The starting design is an antibody Fv that sits across helices of a PadR transcription regulator N-terminal domain-containing protein, with one edge reaching the target's strands.

Starting design: VH: QVQLVQSGAEVKKPGSSVKVSCKASGYTFTDYAIHWVRQAPGQGLEWIGYIVILYDDTEYNQKFKDKATITADESTNTAYMELSSLRSEDTAVYYCARSGRGFRYWGQGTLVTVSS VL: DIQMTQSPSTLSASVGDRVTITCSASSSISYIHWYQQKPGKAPKLLIYTTSNLASGVPARFSGSGSGTEFTLTISSLQPDDFATYYCHQTWELPFTFGQGTKVEVK

Target: MSIQVSSELLDGMVLALLKREDMYGYIITNRIAESVSISVSTMYPVLRRLTTAGLLETYDKPFQGRNRRYYRITVAGRMKLVEILKDWEQYKISLDEILYPKNEKHHTREGVK

Predicted starting complex, target first:
Amino acid sequence: MSIQVSSELLDGMVLALLKREDMYGYIITNRIAESVSISVSTMYPVLRRLTTAGLLETYDKPFQGRNRRYYRITVAGRMKLVEILKDWEQYKISLDEILYPKNEKHHTREGVK
Amino acid sequence: QVQLVQSGAEVKKPGSSVKVSCKASGYTFTDYAIHWVRQAPGQGLEWIGYIVILYDDTEYNQKFKDKATITADESTNTAYMELSSLRSEDTAVYYCARSGRGFRYWGQGTLVTVSS
Amino acid sequence: DIQMTQSPSTLSASVGDRVTITCSASSSISYIHWYQQKPGKAPKLLIYTTSNLASGVPARFSGSGSGTEFTLTISSLQPDDFATYYCHQTWELPFTFGQGTKVEVK
Repeated sequence: MSIQVSSELLDGMVLALLKREDMYGYIITNRIAESVSISVSTMYPVLRRLTTAGLLETYDKPFQGRNRRYYRITVAGRMKLVEILKDWEQYKISLDEILYPKNEKHHTREGVK
Repeated sequence: QVQLVQSGAEVKKPGSSVKVSCKASGYTFTDYAIHWVRQAPGQGLEWIGYIVILYDDTEYNQKFKDKATITADESTNTAYMELSSLRSEDTAVYYCARSGRGFRYWGQGTLVTVSS
Repeated sequence: DIQMTQSPSTLSASVGDRVTITCSASSSISYIHWYQQKPGKAPKLLIYTTSNLASGVPARFSGSGSGTEFTLTISSLQPDDFATYYCHQTWELPFTFGQGTKVEVK
């Protein structure tokens, strides 16, 4: 069984992909579903939630005689991604201290005093 | 156990159509996409298109967009691919496959033979 | 469209040989998958996302690569390994396969 991915990390994965380029919804879902153990049906609600929250926007592009729905990250989405990446770094440090308790790793905390 | 069971072989005349079925079991049918792949005799694999069943989201390889129509029936857990205006070049084995970290599950294939 | 080109197209080998198959993408991609196919059978997933062994696949199979160059290796060929192998990209639509590499008895 693989390690499950939290809702915040799914949001972060979507935002990170879209930081690099605008994408059609199925490609976003496919790339994430190939990286982690989740269903494709789980990802479409994530895209909808992020769009409703103003972190993504959409536009239509003609393709094969029909419109394709593309997603684009907003400024608010880029700011959210920065937050998620900081949270993820702190989470990794904390988790590694528990998983590797024999001091096999040195952990550095940003701003911790 | 995840299974994809396809309909049996078909022999068709040029100009007709065929509808191949792919019945899924062992998982929640609406959670994943079904892809269709063809293999002409002695040839390699070609991707035709997909359907995300829950959202009725389909896309086609441009080569097949006027040849193939992909649909699904949630009530019977079955995906379909219809091929229209059949020609001898459409003779091939047609596979359905489920998405998710590669095409992990495949149907057994359906041979469609188009001969005059 | 991203073209996937396999090399070699055909490979003659003996049981015990180390076999290497390469797959080149026409543009940079992050990962590929590998399949084995025997005559009259559906393809079988061997390796997903470049280097991950699918469930039930023997450890003699391995994958590596990045960007435009990817490799499937069989460390010690077994009788069951004579088959045709395909690489597959699912990075961009349309999804595309390599043309195949047939591994046959020397």

All structures and binding outcomes here come from computation, not measurement. Numbering is sequential along each chain. Antibody residues are marked VH or VL, and unmarked residues belong to the target.

Target Tyr26, on a helix, is surrounded by VH Ala33, VH His35, VH Tyr50, VH Val52 and VL Phe95. CDR-H3 and the VL loops gather around Glu34. CDR-H1 meets Ser39 to Ser41, while CDR-H2 reaches Tyr44 and the strand residues Arg66 and Arg68.

## Trial 1

Do VH Thr58Lys, VH Ser99Asn and VL Tyr31Phe make the starting design a weaker binder?

Prediction: No, a stronger one, and it becomes the current lead.

In CDR-H2, VH Lys58 trades hydrogen bonds to Arg66 for packing beside that like charge. In CDR-L1, VL Phe31 still rests on Glu34 but lacks the hydroxyl that bonded to it. VH Asn99 in CDR-H3 only grazes Val40. These contacts do not explain the gain, although new backbone hydrogen bonds from VH Asp56 to Arg66 and VH Arg101 to Glu34 may contribute.

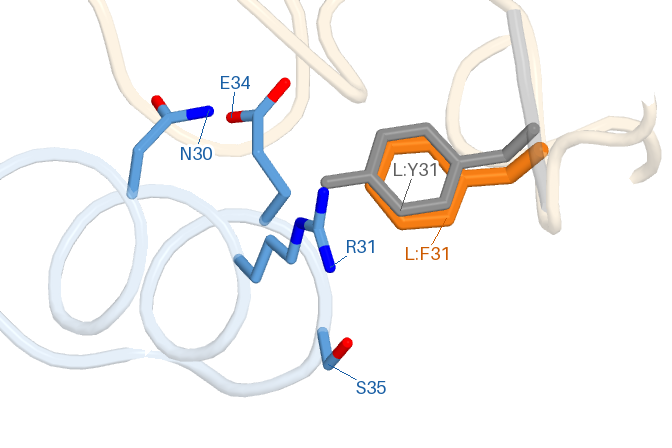
VL Tyr31Phe is shown near Arg31 and Glu34, with the old side chain gray, the new one orange and target residues blue. Throughout, dashed lines are the polar contacts of just the one model drawn; the text counts only contacts that most of the models share.

## Trial 2

Do VH Tyr50Arg and VH Arg101Gly do anything to binding at all?

Prediction: Yes, they weaken it greatly, and neither is kept.

VH Arg50 in CDR-H2 still lies against Tyr26, but VH His35 loses its hydrogen bond to that residue. In CDR-H3, glycine keeps the backbone bond to Glu34 but gives up the packing. Replacing a ring with a positive charge may disturb the Tyr26 pocket, though the two effects cannot be separated.

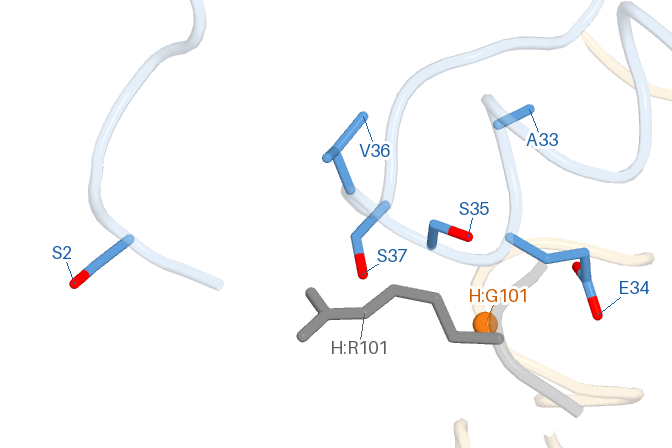
VH Arg101Gly is shown beside the target stretch from Ala33 to Ser37.

## Trial 3

Is VH Ala33Asp bad news for binding?

Prediction: No, it is good news, and this variant becomes the current lead.

The CDR-H1 alanine hardly reaches Tyr26, whereas aspartate both presses against it and hydrogen-bonds to it. A short carboxylate is a natural partner for a tyrosine hydroxyl, which probably explains the gain. Elsewhere, VH Asn99 gains a hydrogen bond to Asn30, while Glu34 loses several partners and picks up VL Thr49.

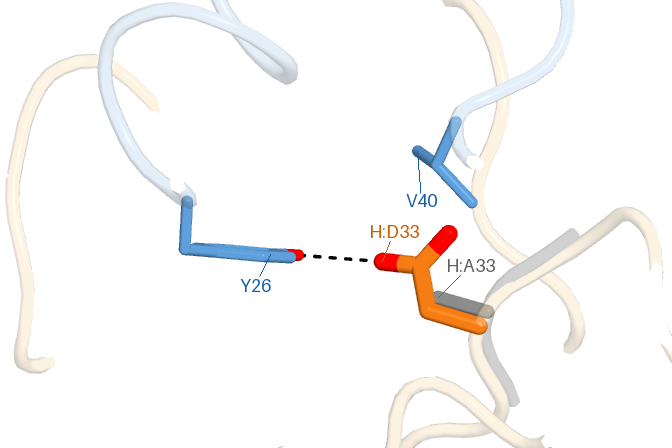
VH Ala33Asp is shown with Tyr26 and Val40.

## Trial 4

Which binds more strongly, the current lead or a variant with VH Tyr32Phe and VL Thr90His?

Prediction: The current lead does, so it stays.

Either ring at VH 32 in CDR-H1 contacts Ser39, and VL His90 in CDR-L3 adds a hydrogen bond to Asn30. However, VH Asp31 loses its packing against Ser39, VH Leu54 slips from Ser41, and VH Asp56 loses its backbone bond to Arg66. These losses may outweigh the added bond.

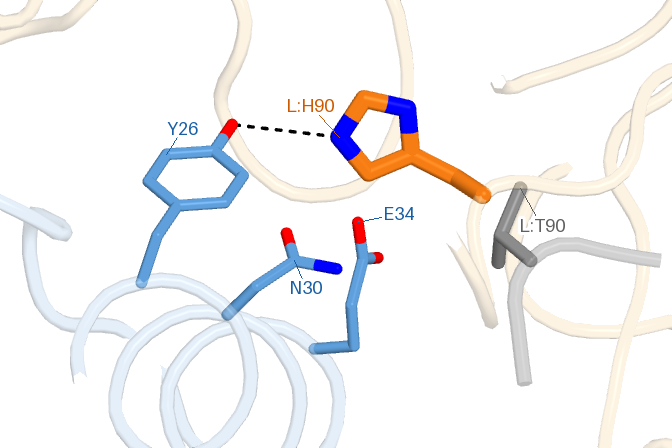
VL Thr90His is shown with Tyr26, Asn30 and Glu34.

## Trial 5

Do VL Thr49Phe and VL Trp91Glu make the antibody a weaker binder?

Prediction: Yes, much weaker, and both are dropped.

VL Trp91 in CDR-L3 lies against Arg31 and bonds to it through the backbone, while glutamate scarcely touches it despite the opposite charge. A broad ring may suit this arginine better than a carboxylate does. The CDR-L2 change could also cost something, since phenylalanine replaces a hydrogen bond to Glu34 with packing alone.

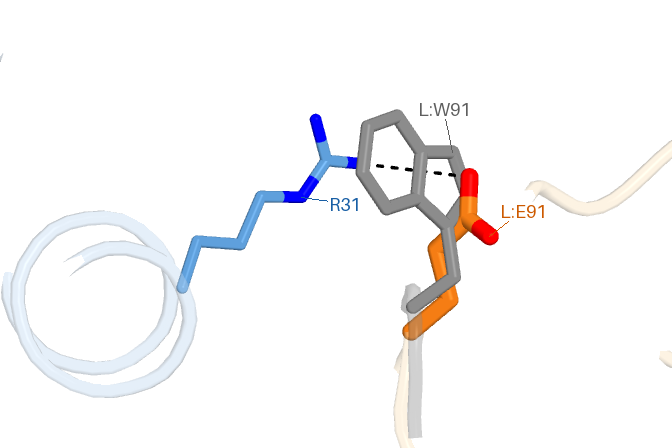
VL Trp91Glu is shown beside Arg31.

## Trial 6

Do VH Lys58Gln, VL Leu93Lys and VL Phe95Thr have any effect on binding?

Prediction: Yes, they weaken it sharply, and the current lead stands.

In the lead, VL Leu93 contacts Tyr24 and Tyr26, VL Phe95 also contacts Tyr26, and VH Lys58 only brushes Arg66. The variant cannot be placed reliably, so its contacts are unknown. Making two hydrophobic CDR-L3 side chains charged or polar plausibly removes support for the target's rings.

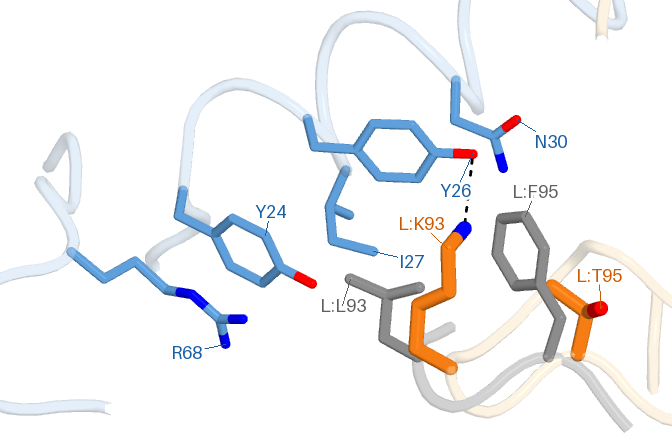
VL Leu93Lys and VL Phe95Thr are shown with Tyr24, Tyr26 and Ile27.

## Trial 7

Is VH Thr30Ser bad news for the antibody's hold on the target?

Prediction: It is neither good nor bad, and it is not carried forward.

Both residues only skim Ser41 from CDR-H1, so the threonine methyl group seems to matter little. VL Thr90 gains a hydrogen bond to Glu34, while VH Leu54 loses its packing against Ser41.

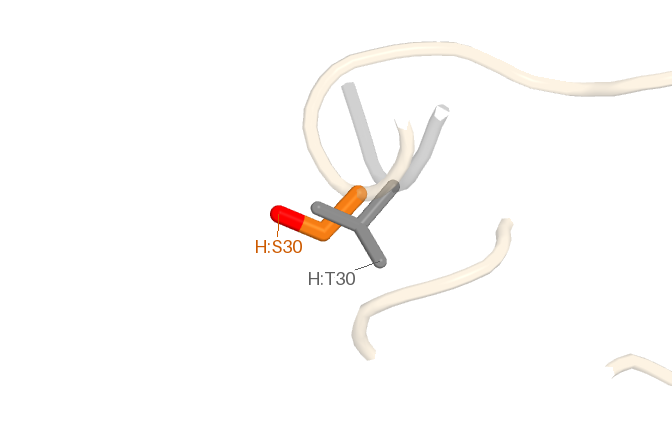
VH Thr30Ser is shown with no target residue close enough to draw.

## Trial 8

How does a variant with VH Tyr50Gly, VH Gly102Tyr and VL Phe95Ala rank against the current lead?

Prediction: The current lead binds far more strongly and is retained.

Two rings that flank Tyr26 are removed, and a bulky one replaces a CDR-H3 glycine near Glu34. No dependable bound arrangement emerges. Opening the Tyr26 pocket is a likely cause, though crowding in CDR-H3 could contribute.

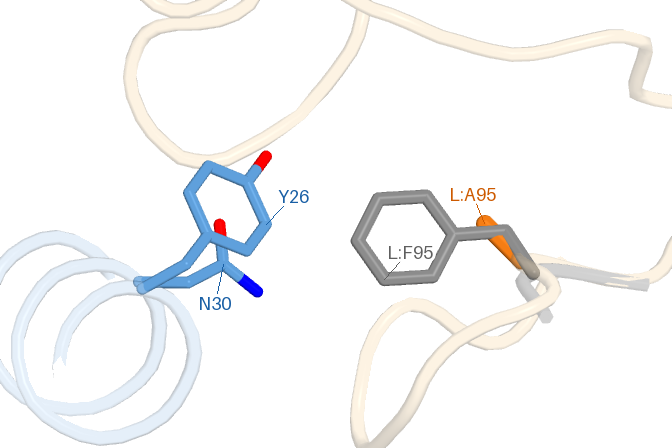
VL Phe95Ala is shown near Tyr26 and Asn30, with the variant laid onto the earlier design's pose.

## Trial 9

Do VH Gly100Pro and VL Thr50Val weaken binding?

Prediction: No, they strengthen it, and both enter the current lead.

The CDR-H3 glycine has no lasting target contact, but proline nestles against Ala33, Glu34 and Val40. Its ring supplies nonpolar surface and may stiffen the loop. Glu34 regains hydrogen bonds to VH Gly102 and VL His33, while losing the one to VL Thr49. Neither residue at VL 50 in CDR-L2 steadily touches the target, so proline is the likelier contributor, although it is not tested alone.

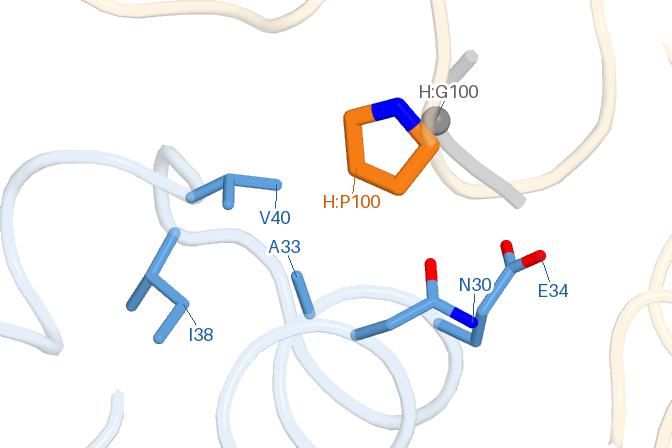
VH Gly100Pro is shown with Ala33, Glu34 and Val40.

## Trial 10

Do VH Asp57Gly and VL Leu93Tyr alter binding at all?

Prediction: Yes, they weaken it greatly, and neither is adopted.

Glycine removes the CDR-H2 carboxylate that hydrogen-bonds to Tyr44. VH Tyr55 bonds to Tyr44 instead but leaves Ser41, which also loses its backbone pairing with VH Asp31. VL Tyr93 keeps the leucine's packing against Tyr26 but not Tyr24. Either change could be responsible.

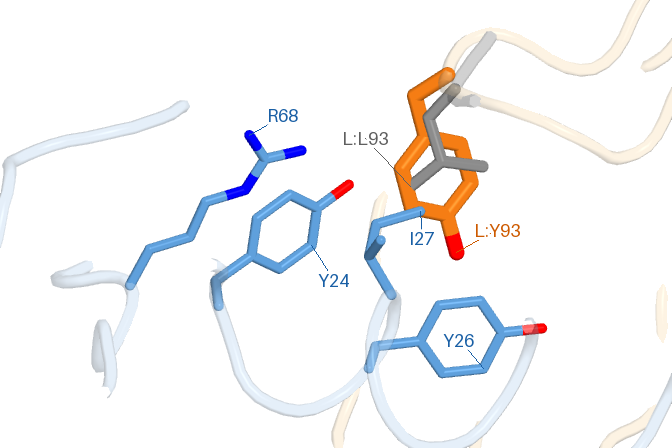
VL Leu93Tyr is shown with Tyr24, Tyr26, Ile27 and Arg68.

## Trial 11

Are VH Asp33Asn, VL Thr90Met and VL Leu93Met bad news for binding?

Prediction: Yes, very bad news, so the current lead remains.

VH Asn33 loses the aspartate's hydrogen bond and packing with Tyr26, perhaps because an amide is a weaker acceptor than a carboxylate. VL Met90 keeps the backbone bond to Asn30 but has no hydroxyl for Glu34. VL Met93 contacts Phe63 instead of Tyr24 and Tyr26. Each change removes something, so none can be blamed alone.

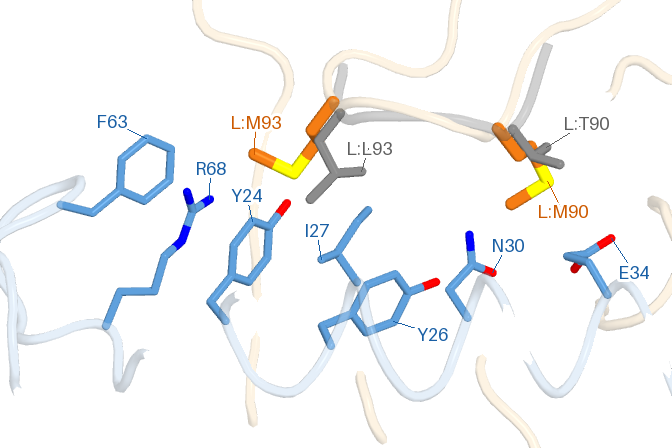
VL Leu93Met and VL Thr90Met are shown with Tyr24, Tyr26, Asn30, Glu34 and Phe63.

## Trial 12

Which is the stronger binder, the current lead or a variant with VH Asp31Asn, VH Tyr50Trp and VH Lys58Trp?

Prediction: The current lead, by a wide margin, so it is kept.

VH Asn31 in CDR-H1 touches Ser41 but loses the aspartate's backbone hydrogen bonds to it. VH Trp50 still meets Tyr26, while VH Val52 no longer does. VH Trp58 gains packing against Arg66 and backbone bonds to Arg66 and Arg68, yet VH Asp57 loses its bond to Tyr44. The larger rings may displace their CDR-H2 neighbors.

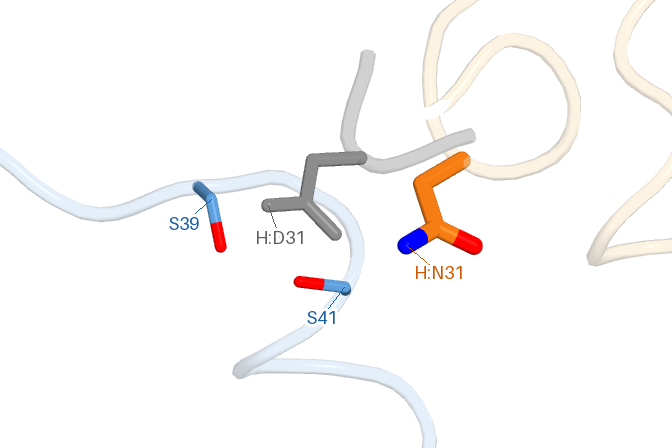
VH Asp31Asn is shown with Ser39 and Ser41.

## Trial 13

Does VH His35Met make the antibody a weaker binder?

Prediction: Yes, far weaker, and histidine stays.

This CDR-H1 histidine hydrogen-bonds to Tyr26, whereas the largely nonpolar methionine makes only marginal contact. With no other change and no other contact lost, the result suggests that a well-placed polar partner for Tyr26 matters greatly.

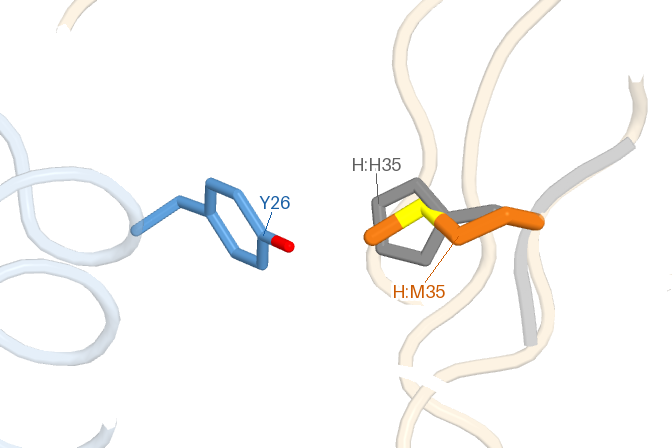
VH His35Met is shown beside Tyr26.

## Trial 14

Does VH Tyr55His do anything to binding?

Prediction: Not really, it is about neutral, and the current lead keeps tyrosine.

Histidine preserves this CDR-H2 position's packing against Tyr44 but gives up both the packing and the hydrogen bond with Ser41. Those particular contacts appear dispensable, at least while a ring remains against Tyr44.

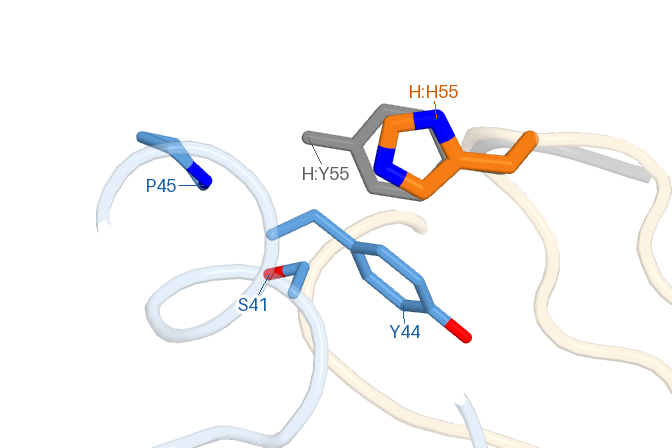
VH Tyr55His is shown with Ser41, Tyr44 and Pro45.

## Trial 15

Are VH Tyr55Lys, VH Asp56Glu and VH Arg101Gly bad news for binding?

Prediction: Yes, binding is weaker, and none is kept.

VH Lys55 still lies against Tyr44 but leaves Ser41. Next to it in CDR-H2, VH Glu56 loses the aspartate's salt bridge and backbone bond to Arg66, suggesting that length matters as well as charge. VH Gly101 again gives up packing against Glu34, and VH Asp57 loses its bond to Tyr44. The cost may be shared among these losses.

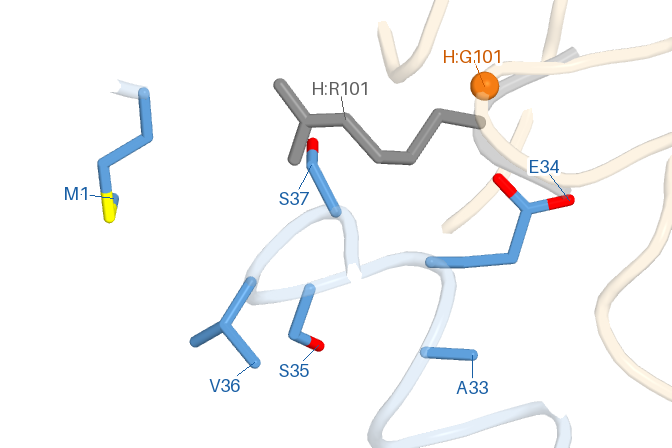
VH Arg101Gly is shown with Met1 and the stretch from Ala33 to Ser37.

## The overall best design

The best design comes from trial 9 and is predicted to bind far more strongly than the start, with a confidently modelled interface. It carries VH Ala33Asp, VH Thr58Lys, VH Ser99Asn, VH Gly100Pro, VL Tyr31Phe and VL Thr50Val.

Final design: VH: QVQLVQSGAEVKKPGSSVKVSCKASGYTFTDYDIHWVRQAPGQGLEWIGYIVILYDDKEYNQKFKDKATITADESTNTAYMELSSLRSEDTAVYYCARNPRGFRYWGQGTLVTVSS VL: DIQMTQSPSTLSASVGDRVTITCSASSSISFIHWYQQKPGKAPKLLIYTVSNLASGVPARFSGSGSGTEFTLTISSLQPDDFATYYCHQTWELPFTFGQGTKVEVK

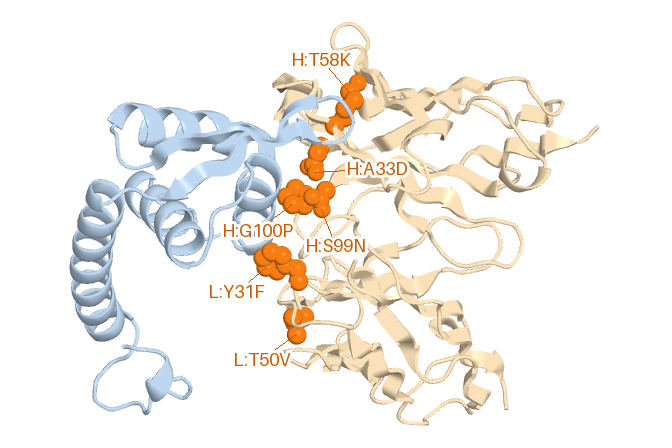
The final complex is shown with the target pale blue, the antibody pale orange and side chains that differ from the start as orange spheres.

## What this target wants

Above all, the predictions favor a pocket for Tyr26, with hydrogen bonds from VH Asp33 and VH His35, each supported by a single-change trial. Combined changes suggest keeping its aromatic and hydrophobic walls: VH Tyr50, VL Leu93 and VL Phe95.

Less directly, they favor proline at VH 100 against Ala33 and Val40, tryptophan at VL 91 against Arg31, and hydrogen-bond donors around Glu34. Aspartates appear to suit VH 31, VH 56 and VH 57, facing Ser41, Arg66 and Tyr44 respectively. Serine at VH 30 and histidine at VH 55 are tolerated.

The predictions argue against removing Tyr26's polar partners, stripping the rings around it or placing positive charges in its pocket.